# Mutating a minibinder against a Lentilactobacillus oxidoreductase

The target is an NAD(P)H-dependent oxidoreductase from Lentilactobacillus.

Target sequence: MKTILIFDHPYTLAASHNQPHFRSYSAAVAQKVIDHLHQKNINVDIIDLHQDKFDPVMHAEDLNNWRTKRSLNSQVDHYFNQLLQADQIIFVFPIWWELMPAMTKGFIDKVLSVNYSAMNDRASGNTK

Starting binder sequence: DDEFEILDGFKIFKADPNGTIVIAQDEEGTVVVFFPLPPKKKKKKKKKELIQQFFLFLRRVLQ

Folding the sequences together gives this model.
Amino acid sequence: MKTILIFDHPYTLAASHNQPHFRSYSAAVAQKVIDHLHQKNINVDIIDLHQDKFDPVMHAEDLNNWRTKRSLNSQVDHYFNQLLQADQIIFVFPIWWELMPAMTKGFIDKVLSVNYSAMNDRASGNTK
Amino acid sequence: DDEFEILDGFKIFKADPNGTIVIAQDEEGTVVVFFPLPPKKKKKKKKKELIQQFFLFLRRVLQ
């Protein structure tokens, strides 16, 4: 069984062990979830959006790629492939001003925009 | 069942109509979302469609 955990906090998941200035409660929560899954012998892969320097903004190039049914970018294609292999998906994030954080919102938007066929074309190289 | 122990201090905020997607929140404002994908049987839906429906649900209920 394979679980993907998407984590969103500016201090990253490492903040569960950081010194006081960089400690994150959301990171502590995520670590509790990870530890529980490990106790059940469940594999957990982490997508740490801040650690990955994920770009949440839909740029003009991203929109053009979506309209022409091309792959948005390799990072998002990789994320989507990880999700396709998962048996469980977990999100952990704080609420910022009653809403989800910008990186989580951007992750959702960009994953919804993925063209699976275009991912395969990019992976196979110069087939055109 | 074991998920209730890791959610001590969390309250279920939303669930989809089928009860397969769970959104829980604690007093500090941390949200945890759980989506177990159904085991592959003779299903008509593909995993990519299930992931898309899950993300559309999250976007709708968390904005």
């Amino acid at each position: 069984m394979k679980t993907i955990l998407i984590f969103d906090h500016p201090y990253t998941l490492a903040a569960s062990h950081n010194q006081p200035h960089f400690r994150s409660y959301s990171a502590a929560v995520a670590q509790k979830v990870i530890d529980h899954l490990h106790q059940k012998n469940i594999n957990v892969d982490i997508i740490d959006l801040h650690q990955d320097k994920f770009d949440p903004v839909m740029h003009a190039e991203d929109l053009n790629n979506w309209r022409t049914k091309r792959s948005l970018n390799s990072q998002v294609d990789h994320y989507f492939n990880q999700l396709l292999q998962a048996d469980q998906i977990i999100f952990v994030f704080p609420i910022w001003w009653e809403l989800m954080p910008a990186m989580t919102k951007g992750f959702i938007d960009k994953v919804l925009s993925v063209n699976y066929s275009a991912m395969n074309d990019r992976a196979s190289g110069n087939t055109k | 069942d074991d998920e209730f122990e890791i959610l001590d201090g969390f309250k279920i905020f939303k669930a989809d109509p089928n009860g397969t997607i769970v959104i829980a929140q604690d007093e500090e404002g941390t949200v945890v979302v759980f989506f177990p994908l159904p085991p592959k049987k003779k299903k008509k839906k593909k995993k990519k469609e299930l992931i898309q429906q899950f993300f559309l649900f999250l976007r709708r209920v968390l904005q």

Every complex here is a computed model, and every binding outcome is predicted from those models rather than measured.

1. The L37W+Q52I+F55H+Q63N variant of the binder loses a great deal of predicted affinity against the starting design, our first lead. Binder Phe55 normally reaches from the helix into the target's Leu83, Phe91, Phe107, Ile108, Val111 and Leu112. Polar histidine probably suits that greasy pocket poorly, although the mutant has no reliable bound structure to inspect.

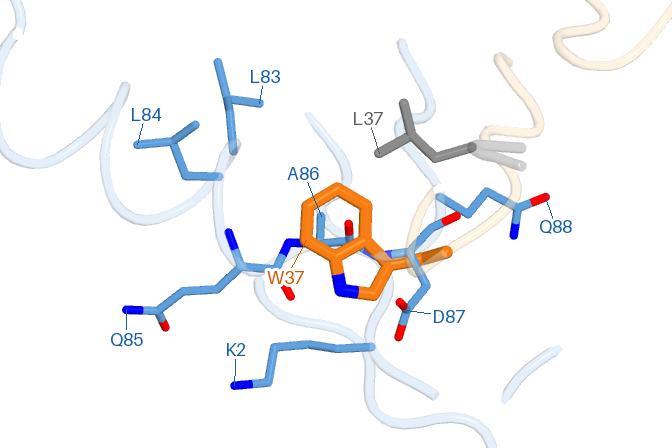
L37W laid onto the starting pose near target Leu83 to Gln88, with the old side chain gray, the new one orange and target residues blue. Here and below, any dashes link polar atoms that lie close in one sampled model; some don't hold up in repeat predictions, and the text doesn't count them.

2. The thing to know about F35S+L37F+F55A+L62V is that it sharply weakens the modelled interaction. In the current lead, binder Phe35 rests on target Ile89 while Phe55 fills the hydrophobic pocket. Removing both rings likely leaves cavities, but this mutant cannot be placed with confidence either.

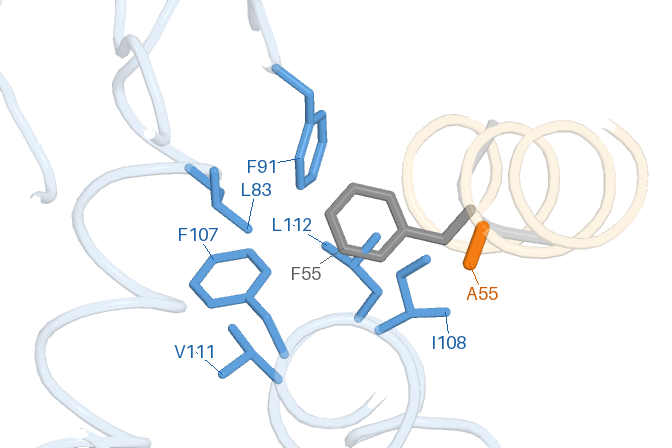
F55A among target Leu83, Phe91, Phe107, Ile108, Val111 and Leu112.

3. Mutant E3S+E28M+T30F, scored against the target, shows a large loss in predicted affinity. Binder Thr30 sits on the interface strand, against target Tyr25 and Val29, and hydrogen bonds to target Ser26. Phenylalanine lacks the hydroxyl and may be too bulky here, though there is no dependable pose to confirm it.

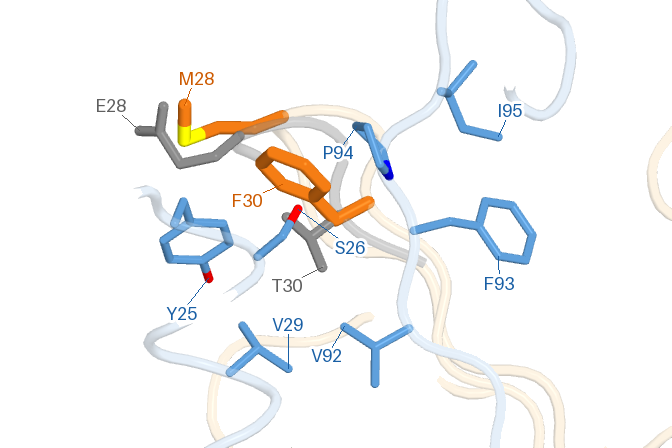
T30F and E28M near target Tyr25, Ser26 and Val29.

4. The F10Y+Q25R+P36A+L37I variant is predicted to lose affinity. Just past the strand, binder Ile37 keeps the backbone hydrogen bond to target Asp87 but misses target Ile89, which leucine reached. Binder position 10 also lets go of target Val29, and binder Asp2 loses its salt bridge to target Lys40. New packing between binder Arg25 and target Ile95 apparently cannot compensate.

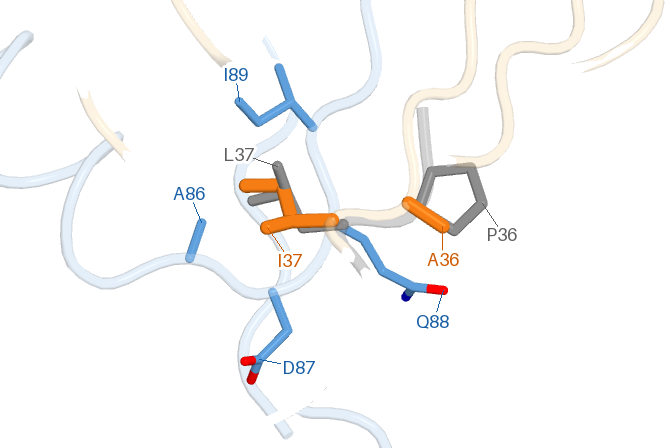
L37I and P36A beside target Ala86, Asp87, Gln88 and Ile89.

5. What matters about V32W+P36Q+K47L+F54R is that it greatly weakens the predicted interaction. No trustworthy pose emerges, so the old contacts are our only clues. Tryptophan may crowd target Val92, leucine cannot supply binder Lys47's hydrogen bonds to the target backbone, and arginine brings charge to where binder Phe54 meets target Ile89 and Phe91.

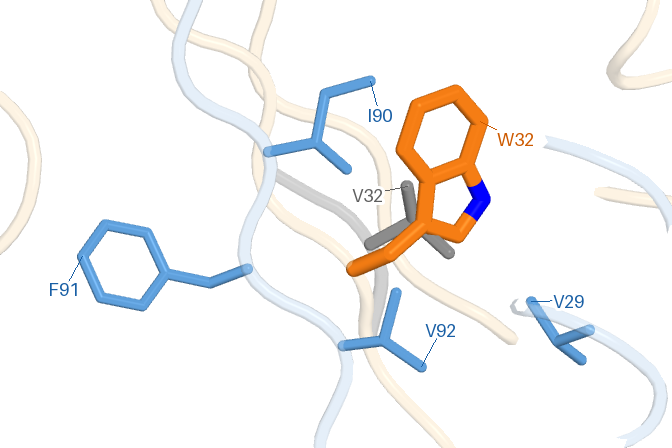
V32W near target Val29, Ile90, Phe91 and Val92.

6. For F35V+L37M+L62Y, the computed result is a loss in affinity. Binder Val35 and Met37 keep their backbone bonds, while Tyr62, at the helix's end, trades target Met100 for Ile95. Binder Phe54 and Leu58 lose touch with target Ile89 and Phe91 respectively, suggesting a less snugly seated helix.

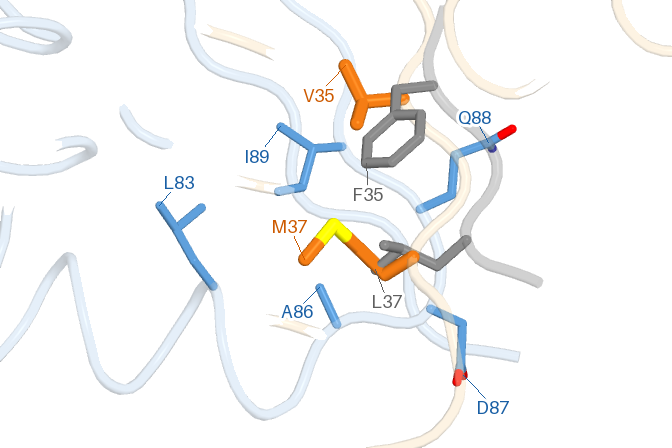
L37M and F35V beside target Ala86, Asp87 and Ile89.

7. The V33I+L37Y+K40D variant gains predicted affinity and becomes the current lead. Binder Ile33, a carbon larger than valine, reaches target Phe93 as well as Phe91. Binder Tyr37 keeps leucine's contacts, spreads onto target Ala86 and Gln88, and hydrogen bonds to the backbone of target Leu83, presumably through its hydroxyl. Binder position 40 has no lasting contact before or after, so the other mutations are the likelier contributors.

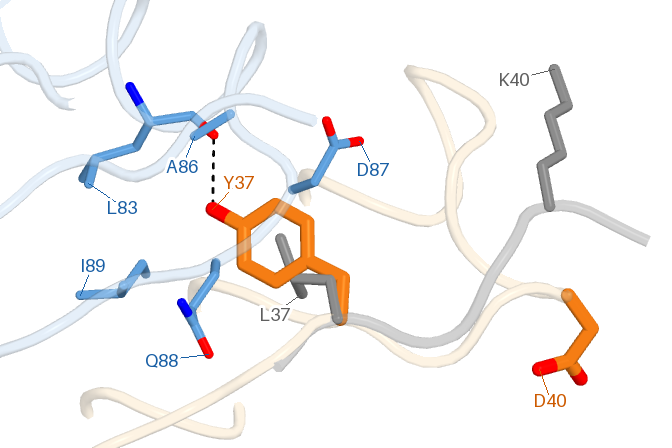
L37Y and K40D with target Leu83 and Ala86 to Ile89.

8. The thing to know about L7I+F34N+L62I is that it weakens the modelled interaction severely. Binder Asn34 still touches target Ile90, but a small amide is probably poor cover for that hydrophobic side chain. The binder's N-terminal loop also loosens, with its Ile6 leaving target Val33 and His36. Binder Ile62 stays on target Met100.

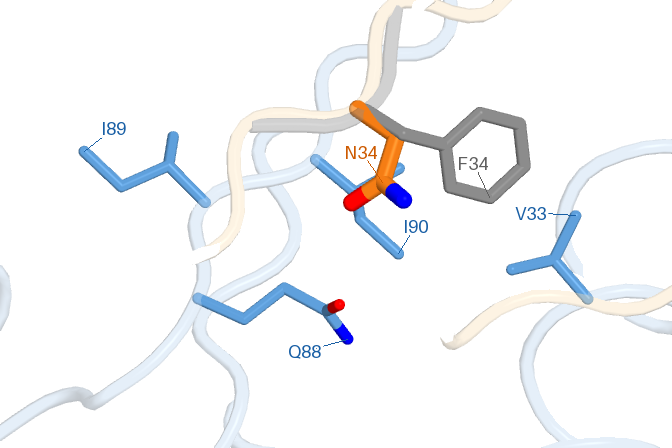
F34N near target Val33, Gln88 and Ile90.

9. Mutant P36R+K48A+I51L+Q52R, set against the current lead, shows a gain in predicted affinity and replaces it. Binder Arg36 adds a hydrogen bond to target Gln88, and Arg52 adds one to the backbone of target Leu112. Binder Ala48 gives up lysine's contacts to sit against target Tyr116, while Leu51 stays on target Phe80 and Leu83. Long arginines plausibly suit these polar partners, but no mutation can take the credit alone.

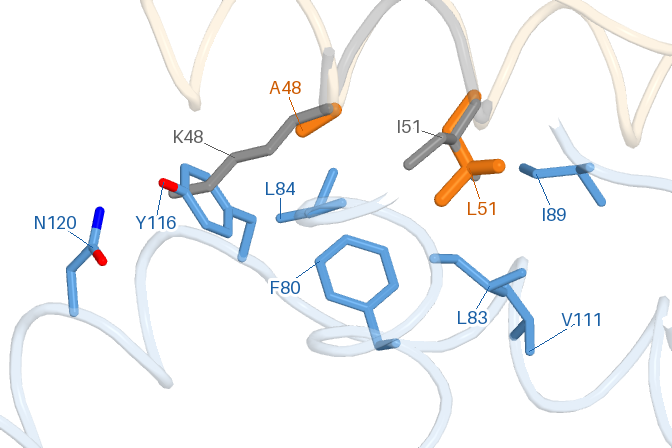
I51L and K48A near target Phe80, Leu83, Leu84 and Tyr116.

10. The I6L+A48K+R59Q variant loses affinity in the model. The restored binder Lys48 touches target Phe80, Leu84, Ala118 and Met119, so extra contacts are no guarantee of improvement. The cost may lie with binder Gln59, which cannot keep the salt bridge to target Asp109, or binder Leu6, which loses hold of target Lys32.

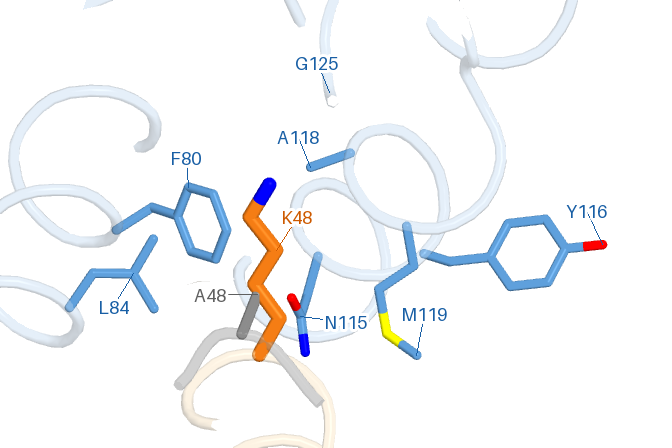
A48K among target Phe80, Leu84, Asn115, Ala118 and Met119.

11. The main point about K45E+K47R+L62F is that it strengthens the predicted interaction, making this mutant the current lead. Binder Arg47 keeps the hydrogen bonds to the backbone of target Leu84 and Ala86 and adds a salt bridge with Asp87, as its broad guanidinium group can serve several partners. Binder Phe62 covers target Ile95 along with Phe93 and Met100. Either could help, whereas binder position 45 still only grazes target Tyr116.

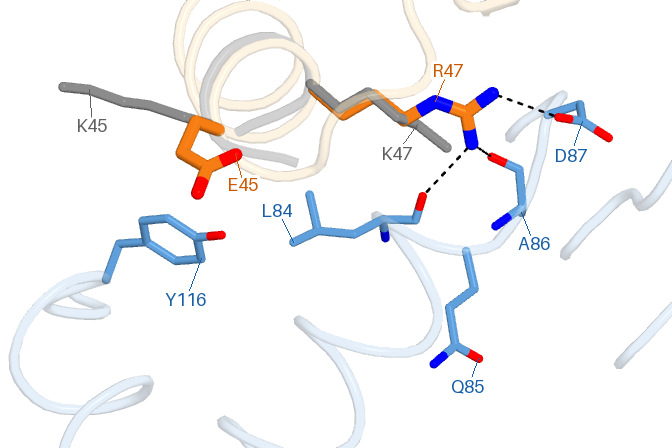
K47R and K45E with target Leu84, Ala86, Asp87 and Tyr116.

12. Scored against the target, I6P+I33M+F34L+K44M gives a large loss in predicted affinity. Binder Pro6 abandons target Lys32, Val33 and His36, perhaps because proline restricts the loop's backbone. On the strand, binder Met33 keeps its backbone bond but no longer nestles against target Phe91 and Phe93. Strand pairing seems to need side-chain packing behind it.

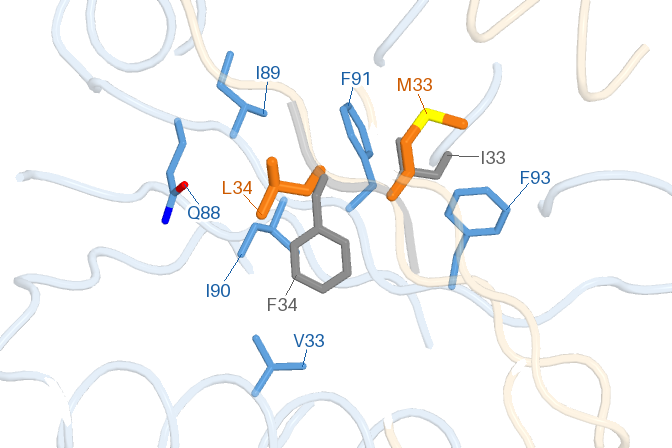
I33M and F34L beside target Ile90, Phe91 and Phe93.

13. The D1L+D26E+F62A variant is expected to lose affinity. Binder Ala62 still meets target Met100 but falls short of Phe93 and Ile95. Binder Glu26 keeps aspartate's charge yet loses the hydrogen bond to target Tyr25, hinting that geometry matters there. The binder's first residue also releases target Lys40.

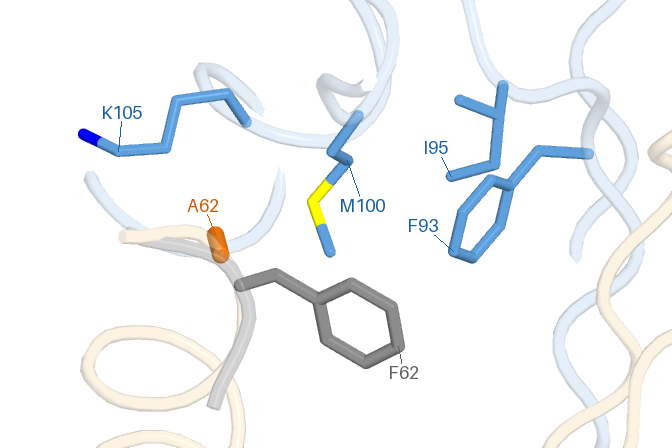
F62A near target Phe93, Ile95 and Met100.

14. The thing to know about E3K+F34D+R47K+L56A is that it weakens the computed interaction. Reversing binder Glu3's charge removes its salt bridge with target Lys40, and returning to Lys47 removes the one with target Asp87. Binder Asp34 swaps packing on target Ile90 for a hydrogen bond to Gln88, and binder Ala56 hardly reaches target Leu112. Any of these could contribute.

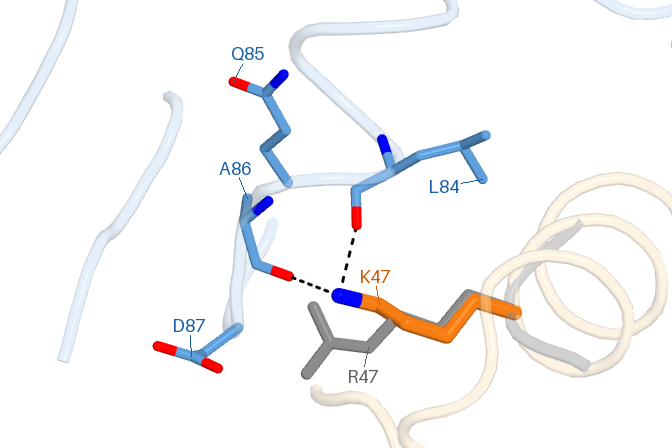
R47K beside target Leu84, Gln85, Ala86 and Asp87.

15. Mutant D26V+K44D+A48E comes out with a steep loss in predicted affinity. Binder Val26 lies against target Tyr25 without the old hydrogen bond, and the N-terminal loop loses contacts with target Lys32 and His36. Binder Glu48 puts a carboxylate against target Phe80 and Tyr116, where shedding water may be costly. These modest changes do not fully explain so large a drop.

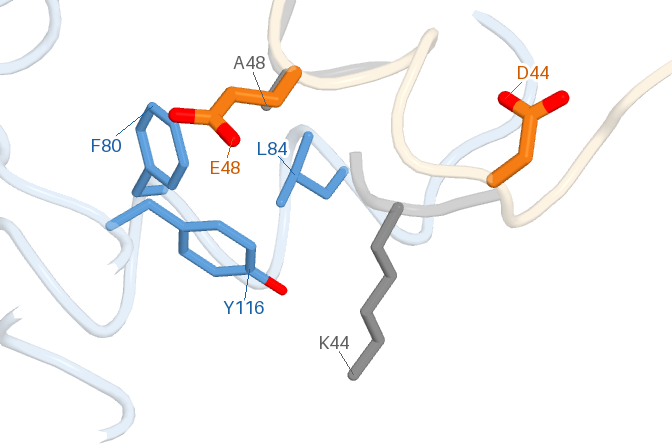
A48E and K44D near target Phe80, Leu84 and Tyr116.

16. The F34V+R47H+L58Y variant loses much of its modelled affinity. Binder His47 touches target Leu83 and Tyr116 but makes none of arginine's polar bonds, probably for lack of reach and charge. Binder Tyr58 gives up leucine's place against target Phe91 and Ile108. Binder Val34 still meets target Ile90, though with a much smaller side chain.

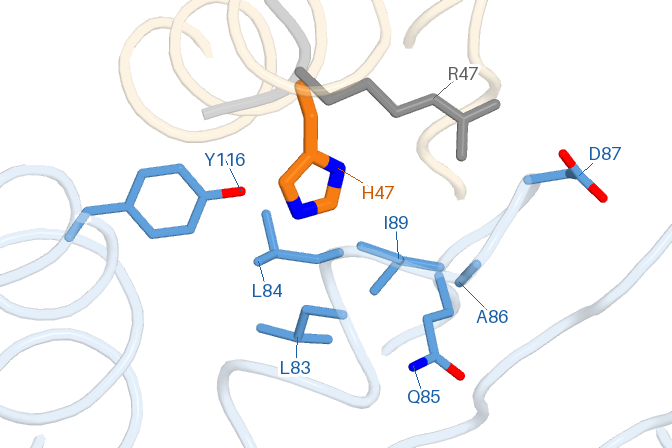
R47H among target Leu83, Leu84, Ala86, Asp87 and Tyr116.

17. What matters about I6L+K44I+F54V+F55W is that it weakens the predicted interaction. Binder Trp55 gains a hydrogen bond to target Asp109 but loses target Leu83, Phe91, Phe107 and Val111, as though too big to sit deep in the pocket. Binder Val54 leaves target Phe91 for Leu112, and binder Leu6 finds no stable partner.

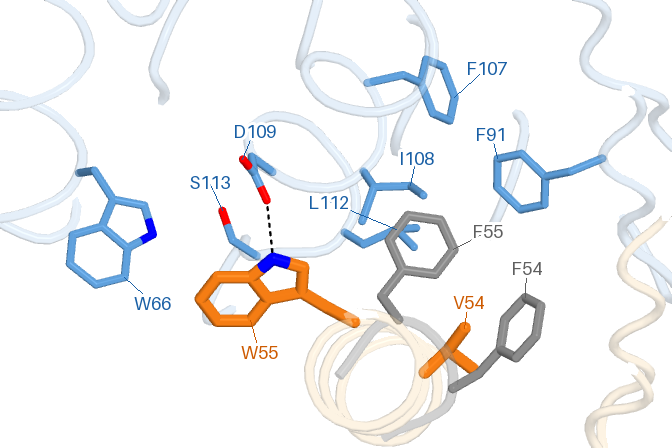
F55W and F54V with target Phe91, Ile108, Asp109 and Leu112.

18. For E28W+R36E+Y37I, the prediction is a loss in affinity. Binder Glu36 drops the hydrogen bond to target Gln88. Binder Ile37 keeps only target Asp87, losing the bond to Leu83 and the packing on Ala86 and Ile89. Since binder Trp28 still rests on target Tyr25, the changes at 36 and 37 look the likelier cause.

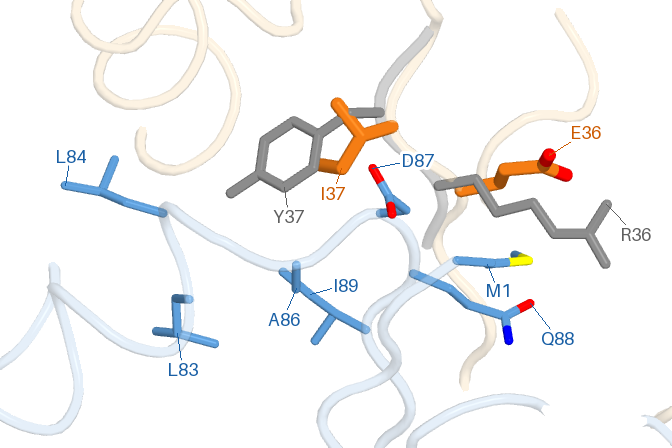
Y37I and R36E near target Met1, Leu83, Asp87, Gln88 and Ile89.

19. The I33K+L51R+L58F variant suffers a large drop in predicted affinity and has no convincing bound arrangement. In the current lead, binder Ile33 covers target Phe91 and Phe93, and binder Leu51 covers target Phe80 and Leu83. Burying positive charges against both hydrophobic patches is probably very costly.

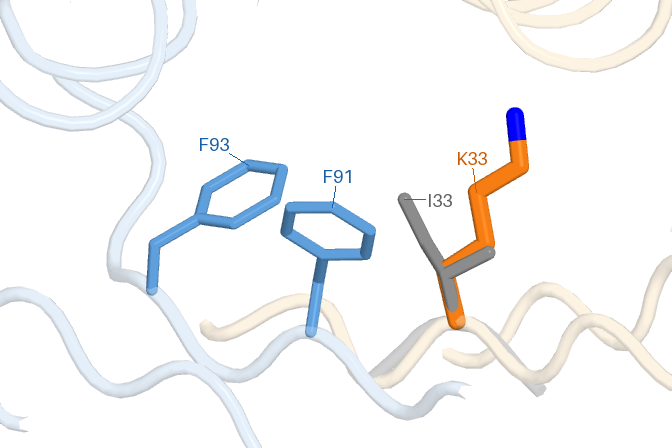
I33K beside target Phe91 and Phe93.

The best design overall is mutant 11, which carries V33I+P36R+L37Y+K40D+K45E+K47R+K48A+I51L+Q52R+L62F. It is predicted to bind far better than the start, and its interface is modelled with confidence.

Final binder sequence: DDEFEILDGFKIFKADPNGTIVIAQDEEGTVVIFFRYPPDKKKKEKRAELLRQFFLFLRRVFQ

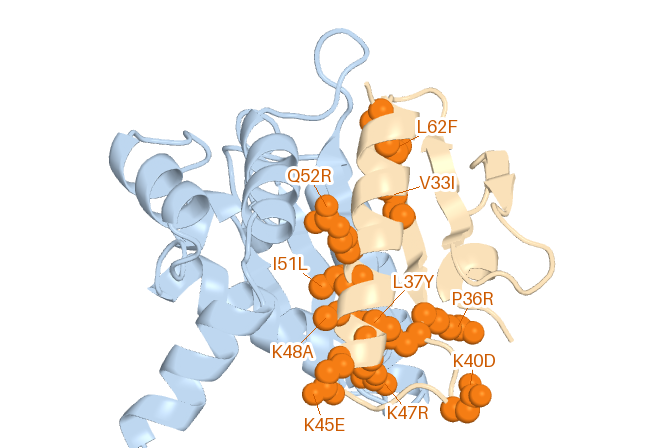
The final complex, with the target pale blue, the binder pale orange and side chains that differ from the start as orange spheres.

So what does this target want? The predictions favor a binder strand that pairs backbone to backbone with the target, with binder residues 29 to 37 running from target Ile95 back to Asp87. Along it, they favor a small hydroxyl-bearing Thr30, branched Ile33 against the target's phenylalanines, aromatic Phe34 and Phe35 over its isoleucines, and Tyr37, which both packs and hydrogen bonds. On the binder's helix, they favor Phe55 in the hydrophobic pocket, supported by Leu51, Phe54, Leu58 and Phe62, with a small alanine at 48.

Around that core, the models favor binder arginines at 36, 47, 52 and 59, facing target Gln88, Asp87, the Leu112 backbone and Asp109 respectively. They also favor keeping binder Asp26 on target Tyr25, and binder Glu3 and Ile6 against the target helix that carries Lys32, His36 and Lys40.

The predictions argue against polar or charged residues on the hydrophobic face, resizing binder Phe55, shrinking Phe34, and loosening the N-terminal loop. Every mutant changes several positions at once, so each of these preferences is an inference from combinations.